Editing a nanobody against a bacterial NADH:ubiquinone oxidoreductase

The target was a bacterial protein annotated as NADH:ubiquinone oxidoreductase, Na.

Target sequence: MQHKFLKYLLGWTLFCSSLSTWAFQAQQLVNDARSQIGKTLYYDPSYTKLSYPLGDVEISKGVCTDVVVRALRVQGIDLQQKIHEDMQKNFSAYPKKWGLKSTDKNIDHRRVPNIMTYFKRQGYQVNDQNYKAGDIVTWDLGQGLSHIGVISNKTTLIGQTPLVIHNIGRGTQENDLLYQYKITGHYRLPTHLGK

Starting nanobody, numbered sequentially along the chain: QVQLQESGGGLVQAGGSLRLSCAAAGRSLSDYATGWFRQAPGKEREFVGTMTRYGGSTYYADSVKGRFIISRDNAKNTVYLQMNSLKPEDTAVYYCAADRWPYIRNTKADYWGQGTQVTVSS

Modelled complex:
Amino acid sequence: MQHKFLKYLLGWTLFCSSLSTWAFQAQQLVNDARSQIGKTLYYDPSYTKLSYPLGDVEISKGVCTDVVVRALRVQGIDLQQKIHEDMQKNFSAYPKKWGLKSTDKNIDHRRVPNIMTYFKRQGYQVNDQNYKAGDIVTWDLGQGLSHIGVISNKTTLIGQTPLVIHNIGRGTQENDLLYQYKITGHYRLPTHLGK
Amino acid sequence: QVQLQESGGGLVQAGGSLRLSCAAAGRSLSDYATGWFRQAPGKEREFVGTMTRYGGSTYYADSVKGRFIISRDNAKNTVYLQMNSLKPEDTAVYYCAADRWPYIRNTKADYWGQGTQVTVSS
């Protein structure tokens, strides 16, 4: 957001433009989440050993976190890698609900509380109820179950409530979920990542 | 409907460089995630790196990060793997892959090339 300036760019644009290619785009996140509809057909919470980086289960399967993980990967944000690296340096900052003493690259990024902690540590937490397309929201489903999804650019016909792209048990779907459970978190990634 | 052909493999001394090419026919690679895998004798095929569909992001295995660079030339419908600071353990058959999924996961790509041999001598 510096406006100084075009007169000086002739010799430097090759190097500066490669650094600026990391811009996050909220509408692209929505598109990449929506592209999973019809491809991720099942919910499967089984523990699975994953490759690293870009570890994933069969595309036809997933858990709620995988919708977000898969969509962010298209824009160069691999939460498997990002959470692993942050947890290695800051293990005590993350929830200890599972009794673990070290990181687990196979599942740490697939746990909603870990994603919430990572996003908060990056400064992505939003403290209002203005849900914009590409926002990431978390819910309490009751009985110790957490949920996560992507706020859509589409709304209900009546009431103009944003739809949610998520997998709550029947594969990736885009439907009216936002106010059906207690909201536990609201996150927005900035256009310029890495601060 | 995409046919992939690797080239540029060969024999090189440790510390040297090679550039592999993966030319595509049938469809534009700009609509695909593309990637590189390798398989050493007696080992399973392993991930080397990928470029996301649209060309916006690259990912690399830890063993090659900082030494290997993926690029794409849309006018030539070709993806490249620039391999620098080669080590004997980089010796393998290198495979190009493409997939309609926005990034290549492990070994599940839709389309594969036939492979090109890279041999790094000590």

All structures and binding effects here were computed, and only experiments could confirm them.

1. The first variant had methionine in place of Tyr103, a CDR3 residue that rested against Arg70, Arg73 and Val74 on a target helix. The edit was predicted to be severely damaging, and the starting design stayed. No reliable binding pose emerged. A tyrosine ring offers a flat face to arginine side chains and nonpolar surface to valine, and flexible methionine was probably a poor substitute.

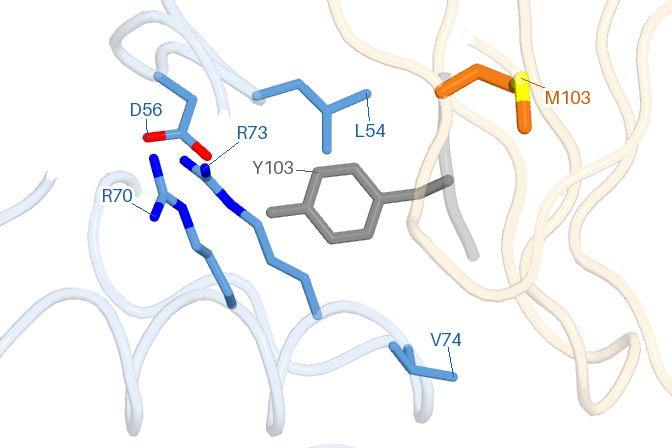
Methionine (orange) in place of Tyr103 (gray), with the target's residues in blue, including Arg70, Arg73 and Val74. These views use one predicted model apiece and draw its polar contacts as dashes; the text follows the consensus of the predictions, so the two can differ.

2. Two edits came together: methionine in place of Tyr59 in CDR2 and proline in place of Asn106 in CDR3. Tyr59 had touched the target's Leu54, Arg73, Gly76 and Asp78 and hydrogen-bonded to the backbone of Arg73, Gly76 and Ile77. Asn106 had hydrogen-bonded to the target's Ser51. The pair was predicted to be advantageous and became the best design so far. Met59 lay against the target's Pro53, Leu54, Asp78 and Gln81, and Pro106 against its Ser51 and Leu54. In the nanobody's framework, the Tyr60 backbone gained a hydrogen bond to the target's Gln81, and Lys65 a salt bridge to its Glu85. Nonpolar packing and these new bonds may have outweighed the costs: the old hydrogen bonds disappeared, the nanobody's Asp62 approached the like-charged Glu85, and its Arg105 left the target's Asp56 and Ile59. Neither edit could be credited alone.

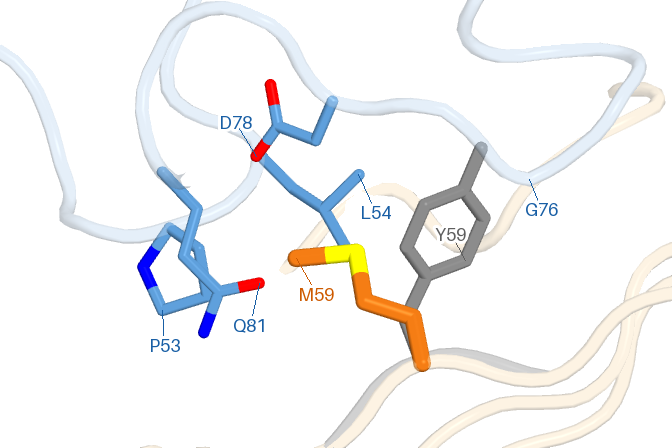
Methionine in place of Tyr59 near the target's Pro53, Leu54, Asp78 and Gln81, with the old nanobody laid onto the new pose.

3. Glutamine was tried in place of the new Pro106, which sat against Ser51 and Leu54 in a target loop. Modelling rated this as damaging, so proline was kept. Gln106 touched the same residues and even added a hydrogen bond to the backbone of the target's Pro53. Proline's compact ring restricts the backbone, and that restraint on CDR3 may have been worth more than the extra bond.

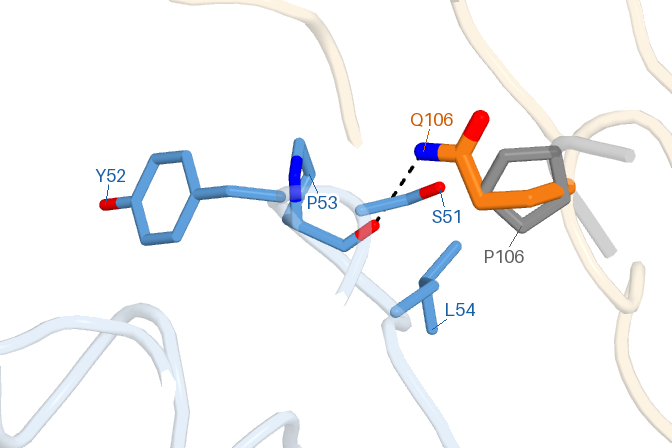
Glutamine in place of Pro106, beside the target's Ser51, Pro53 and Leu54.

4. This variant combined tyrosine in place of Thr52 in CDR2 with tryptophan in place of Tyr103. Thr52 had only grazed the target from Arg73 to Gly76, while Tyr103 leaned on Arg73 and Val74. The predicted effect was very damaging, and both edits were dropped. Tyr52 reached the target's Leu54 and Gly76, and Trp103 its Leu54, Arg70, Arg73 and Val74, but the pose shifted. The nanobody lost the hydrogen bonds from Ser57 and Tyr60 to the target's Gln75 and Gln81, respectively, along with the contact of Met59 with the target's Asp78. The larger rings probably made room by displacing the rest of the interface.

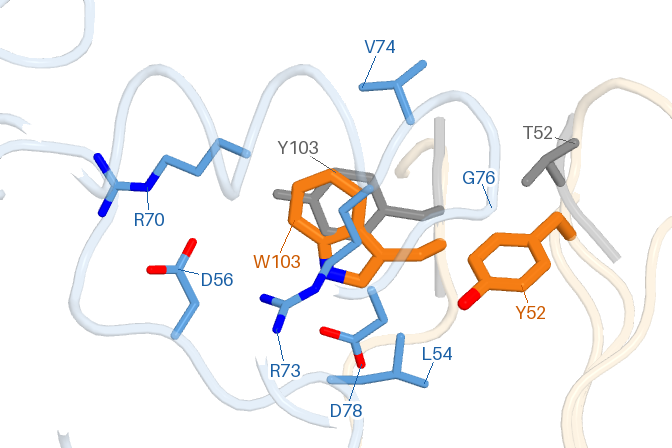
Tryptophan in place of Tyr103 and tyrosine in place of Thr52, with the target's Leu54, Arg70, Arg73, Val74 and Gly76.

5. Next came phenylalanine in place of Arg53, a CDR2 residue with no lasting target contact. It was predicted to be damaging and was not kept. Phe53 found no steady partner either, although the nanobody's Tyr54 now met the target's Val74 and its Ser57 met the target's Trp22. These contacts did not explain the decline.

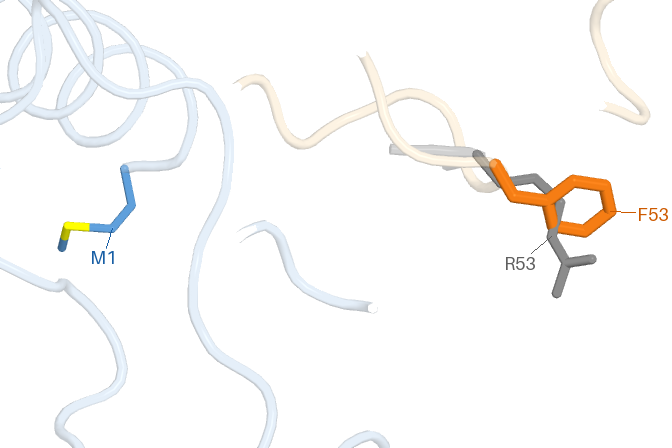
Phenylalanine in place of Arg53, drawn with the target's Met1.

6. In CDR2, histidine in place of Thr50 was paired with glutamate in place of Thr52. The threonines had brushed the target's Leu54 and its Arg73 to Gly76 stretch, respectively. Together the edits were computed to be severely damaging, leaving the best design so far unchanged. The variant had no dependable pose. Lightly touching residues may still have little spare room, and either the ring or the charge could have been hard to accommodate.

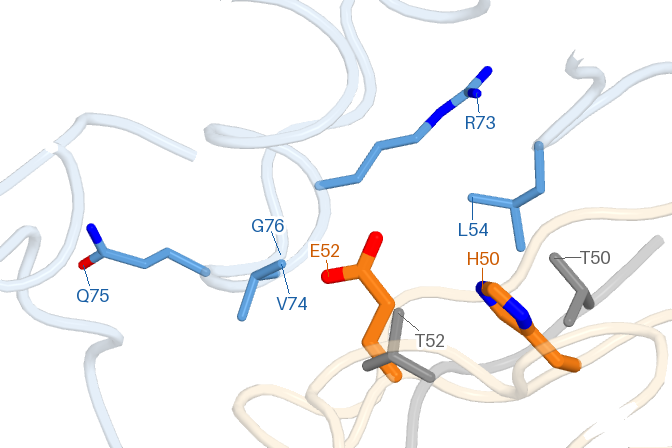
Glutamate in place of Thr52 and histidine in place of Thr50, near the target's Leu54, Arg73, Val74 and Gly76.

7. Glycine in place of Met59 came with glutamate in place of Thr107 in CDR3. Met59 had covered the target's Pro53, Leu54, Asp78 and Gln81, whereas Thr107 just skimmed its Ser51. This pair was predicted to be strongly damaging and was discarded. Neither new residue held a steady contact, though the nanobody's Tyr54 picked up the target's Val74. Glycine has no side chain, so lost packing at position 59 was the likelier cause, but the glutamate may have contributed.

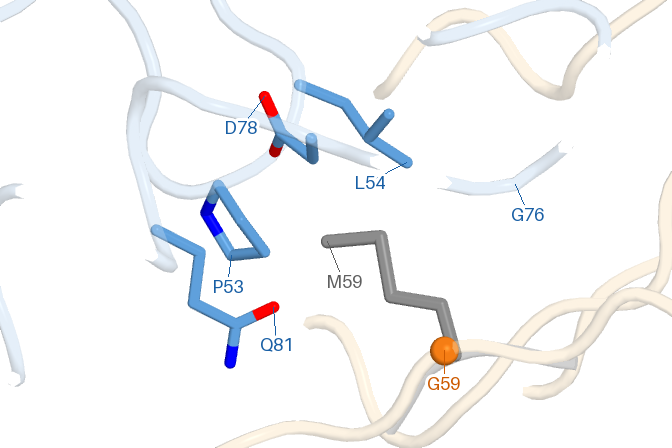
Glycine in place of Met59, with the target's Pro53, Leu54, Asp78 and Gln81.

8. The edits here were both in CDR3: tyrosine in place of Ile104 and tyrosine in place of Pro106. Ile104 had made marginal contact with the target's Leu54, and Pro106 lay against Ser51 and Leu54. The calculations found the combination very damaging, and neither edit went forward. Without a trustworthy pose, new contacts could not be assigned. The bulky rings may have crowded this target loop, or CDR3 may have changed shape without its proline.

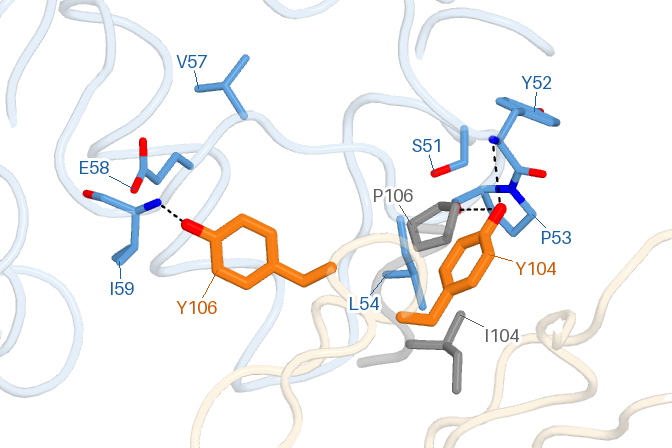
Tyrosine in place of both Ile104 and Pro106, by the target's Ser51, Tyr52, Pro53 and Leu54.

9. Arginine was introduced in place of Gly55, a CDR2 residue that had no stable contact with the target. The edit was predicted to be advantageous, and this variant became the best design so far. Arg55 lay along Gln25 in a target loop and hydrogen-bonded to it. A long side chain tipped with hydrogen-bond donors probably extended the interface to a polar site that glycine could not reach.

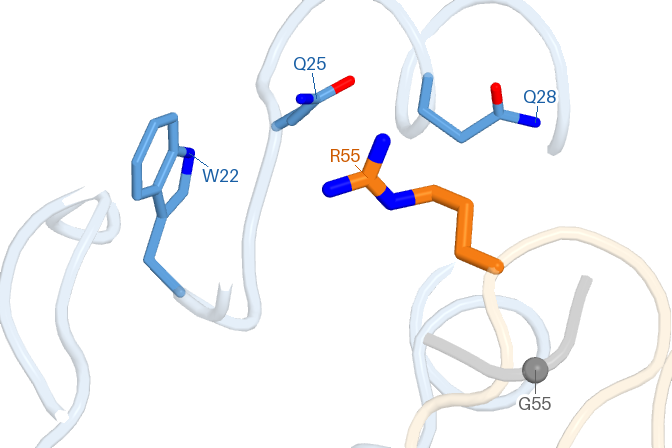
Arginine in place of Gly55 near the target's Trp22, Gln25 and Gln28, with the old nanobody laid onto the new pose.

10. A single edit put phenylalanine in place of Pro106, still the neighbor of the target's Ser51 and Leu54. In the prediction it was severely damaging, and proline remained. Phe106 touched Ser51 but no longer packed against Leu54, and the nanobody's Arg55 lost its hydrogen bond to the target's Gln25. Read alongside the glutamine variant, this suggested that the position needed proline's size or rigidity, and that nonpolar character alone was not enough.

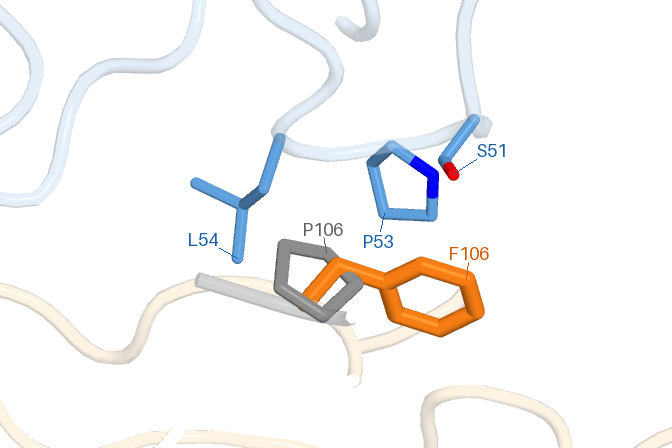
Phenylalanine in place of Pro106, with the target's Ser51, Pro53 and Leu54.

11. This CDR3 variant carried isoleucine in place of Pro102 and glutamate in place of Tyr103. Both old residues had pressed against the target's Val74, and Tyr103 also against Arg73. The result was predicted to be highly damaging, so the edits were set aside. No convincing pose was found. Glutamate might seem a natural partner for arginine, but it lacks the ring that covered this helix, and removing the proline may also have loosened the loop.

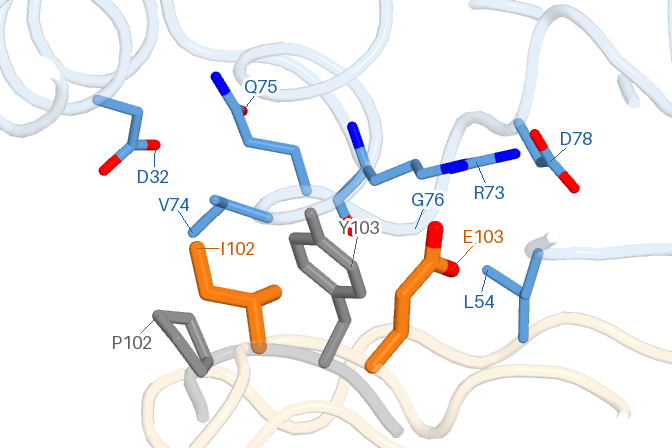
Glutamate in place of Tyr103 and isoleucine in place of Pro102 near the target's Arg73 and Val74, with the variant laid onto the earlier design's pose.

12. Isoleucine in place of Arg55 was combined with glycine in place of Lys108 in CDR3. Arg55 had hydrogen-bonded to the target's Gln25, while Lys108 was only loosely in touch with its Glu58. The pair proved very damaging in the model and was rejected. Ile55 touched the target's Gln75 instead, Gly108 had no steady contact, and the nanobody's Met59 traded the target's Pro53 for Gly76. Losing the bond to Gln25 and losing a positive charge near Glu58 were both plausible causes.

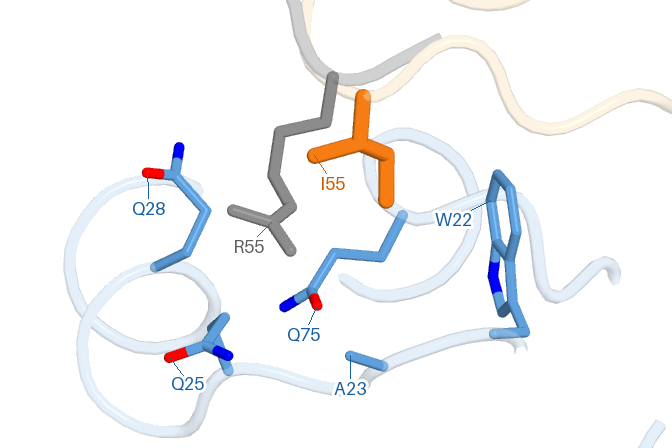
Isoleucine in place of Arg55, with the target's Trp22, Gln25 and Gln75.

13. Alanine in place of Ser57 in CDR2 accompanied tyrosine in place of Met59, the original residue there. Ser57 had hydrogen-bonded to the backbone of the target's Gln75, and Met59 had rested on its Pro53, Leu54 and Asp78. These edits were predicted to be damaging and were not adopted. Ala57 only grazed the target. Tyr59 recovered its original contacts, backbone hydrogen bonds included, and the nanobody's Arg105 regained the target's Ile59. In the framework, however, Phe47 lost the target's Pro53 and Tyr60 its bond to the target's Gln81, while Asp62 moved away from the target's Glu85. Tyrosine may have held the framework in a less favorable position, although the alanine's share was unknown.

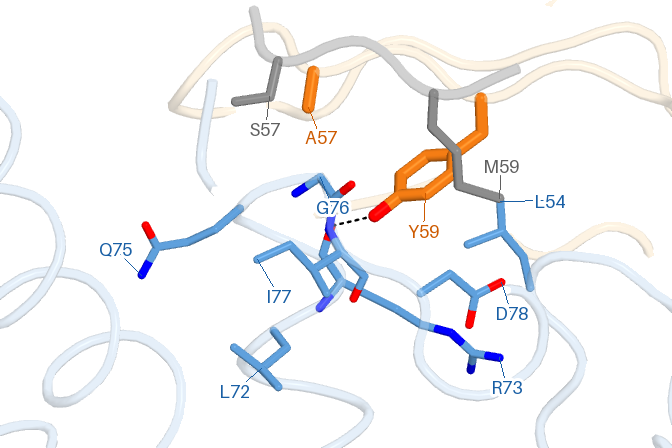
Tyrosine in place of Met59 and alanine in place of Ser57, with the target's Leu54, Arg73, Gln75, Gly76, Ile77 and Asp78.

14. Asparagine in place of Arg55 and aspartate in place of Tyr103 were tested together. The old residues had engaged the target's Gln25 and its Arg73 and Val74, respectively. The computed outcome was severely damaging, and the best design so far stood. This variant settled into no credible pose. Asparagine was probably too short to do arginine's job, and aspartate, like glutamate earlier, offered charge where a ring seemed to be needed. Their effects could not be separated.

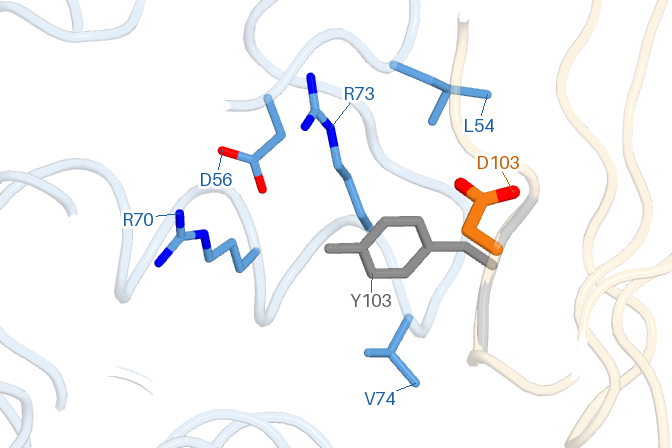
Aspartate in place of Tyr103 near the target's Arg70, Arg73 and Val74, with the variant laid onto the earlier design's pose.

15. Another CDR2 variant had glycine in place of Tyr54 and alanine in place of Ser57. Tyr54 had no consistent target contact, and Ser57 hydrogen-bonded to the backbone of the target's Gln75. The pair was predicted to be advantageous and was carried forward as the best design so far. Gly54 made no steady contact, but Ala57 nestled against the target's Trp22 and Gln75, and the nanobody's Arg55 gained a hydrogen bond to Gln75. Glycine's backbone freedom may have let the loop settle around the alanine's methyl group. The same alanine had been part of a damaging pair in variant 13, so its value may have depended on its neighbors.

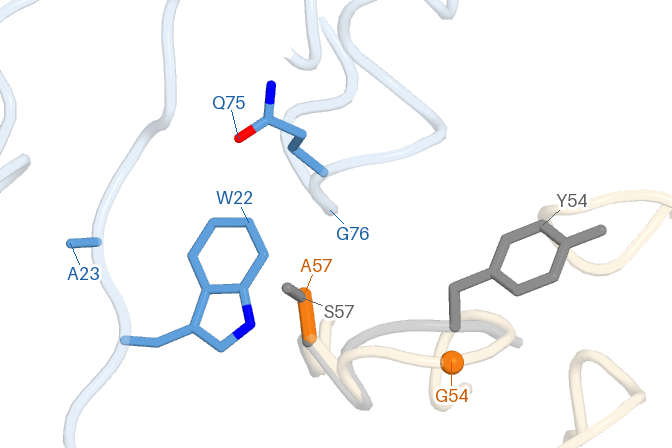
Alanine in place of Ser57 and glycine in place of Tyr54, with the target's Trp22, Ala23, Gln75 and Gly76.

16. Isoleucine in place of Thr52 was joined by glycine in place of Arg55. Thr52 had lightly touched the target's Arg73, Val74 and Gly76. Arg55 by now lay against the target's Trp22 and Gln25 and hydrogen-bonded to Gln75 and the backbone of Ala23. Prediction marked the pair as damaging, and it was abandoned. Ile52 packed against the target's Val74 and Gln75, and the nanobody's Met59 reached the target's Gln81, but Gly55 merely brushed Trp22. The added packing probably could not repay the loss of arginine's contacts.

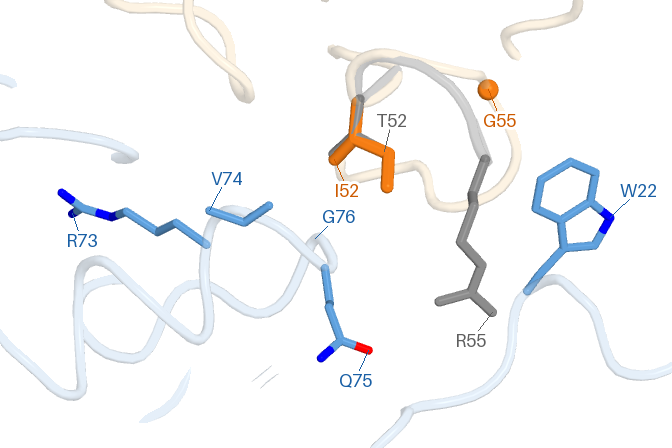
Glycine in place of Arg55 and isoleucine in place of Thr52 near the target's Trp22, Val74 and Gln75, with the old nanobody laid onto the new pose.

17. Histidine in place of Thr52 was tried with tyrosine in place of Ala57. Thr52 had skimmed the target's Arg73, Val74 and Gly76, and Ala57 had sat against its Trp22 and Gln75. The variant's edits were predicted to be very damaging, and neither was retained. His52 hydrogen-bonded to the backbone of the target's Arg73 and touched Val74 and Gly76, while Tyr57 met Gln75 and Gly76 but not Trp22. The nanobody's Met59 gained the target's Gln81, yet its Arg55 lost the bond to Gln75. The rings may have crowded a loop that fitted better with small side chains.

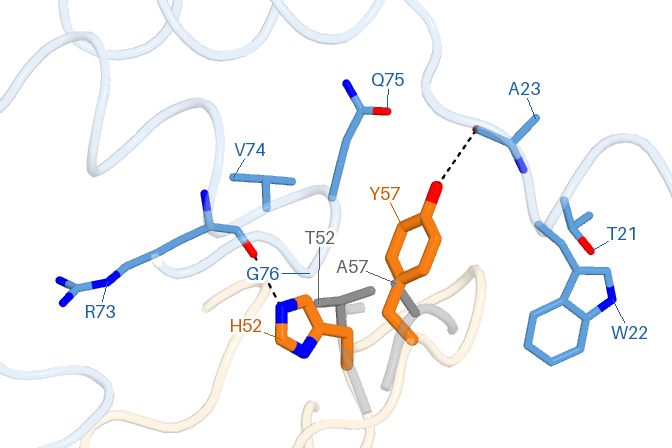
Tyrosine in place of Ala57 and histidine in place of Thr52, with the target's Trp22, Arg73, Val74, Gln75 and Gly76.

18. Isoleucine was put in place of Thr50, which had only slight contact with the target's Leu54. This edit was predicted to be damaging, so threonine stayed. Ile50 did pack against Leu54, and the nanobody's Thr52 gained contact and a backbone hydrogen bond with the target's Val74. However, the nanobody's Asp62 lost a hydrogen bond to the target's Gln81, and its Lys65 approached the target's like-charged Lys82. Closer local packing apparently came at the expense of the framework's polar contacts.

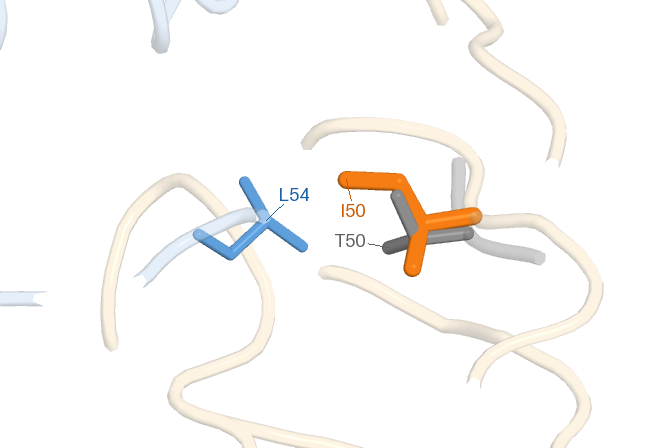
Isoleucine in place of Thr50, beside the target's Leu54.

The best design overall was variant 15, predicted to be far better than the start and modelled with a confident interface. It carried glycine in place of Tyr54, arginine in place of Gly55, alanine in place of Ser57, methionine in place of Tyr59 and proline in place of Asn106.

Final sequence: QVQLQESGGGLVQAGGSLRLSCAAAGRSLSDYATGWFRQAPGKEREFVGTMTRGRGATMYADSVKGRFIISRDNAKNTVYLQMNSLKPEDTAVYYCAADRWPYIRPTKADYWGQGTQVTVSS

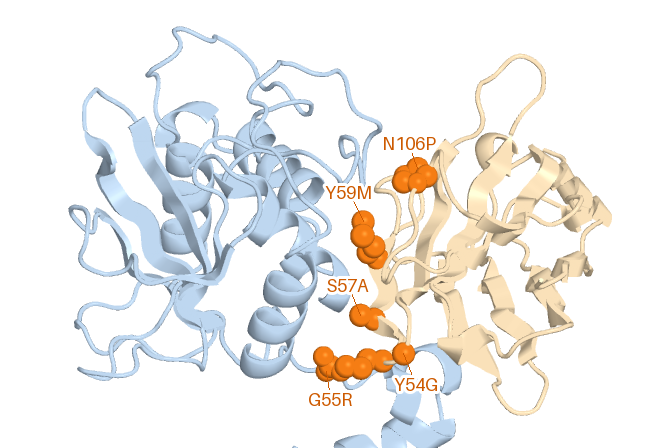
The whole final complex, with the target in pale blue, the nanobody in pale orange and the side chains that differ from the start as orange spheres.

Against this target, the predictions favored nonpolar cover for its Pro53 and Leu54 loop, supplied by the nanobody's Phe47, a flexible Met59 and a compact, rigid Pro106. On the target's helix, they favored the nanobody's Tyr103 over Arg73 and Val74, with Pro102 alongside. In CDR2, they favored a long hydrogen-bond donor, Arg55, reaching the target's Trp22, Ala23, Gln25 and Gln75, flanked by the small Gly54 and Ala57. The modelled interface was completed by the nanobody's Trp101 on the target's Ile59, hydrogen bonds from its Tyr60 and Asp62 to the target's Gln81, and salt bridges from its Lys65 and Lys108 to the target's Glu85 and Glu58, respectively.

The predictions disfavored every variant that replaced the nanobody's Tyr103, Pro106 or Arg55, or enlarged Thr50 or Thr52, although many of those edits came in pairs. They argued especially against bulky rings at the nanobody's positions 52, 57 and 106, and against new local contacts that cost bonds elsewhere in the interface.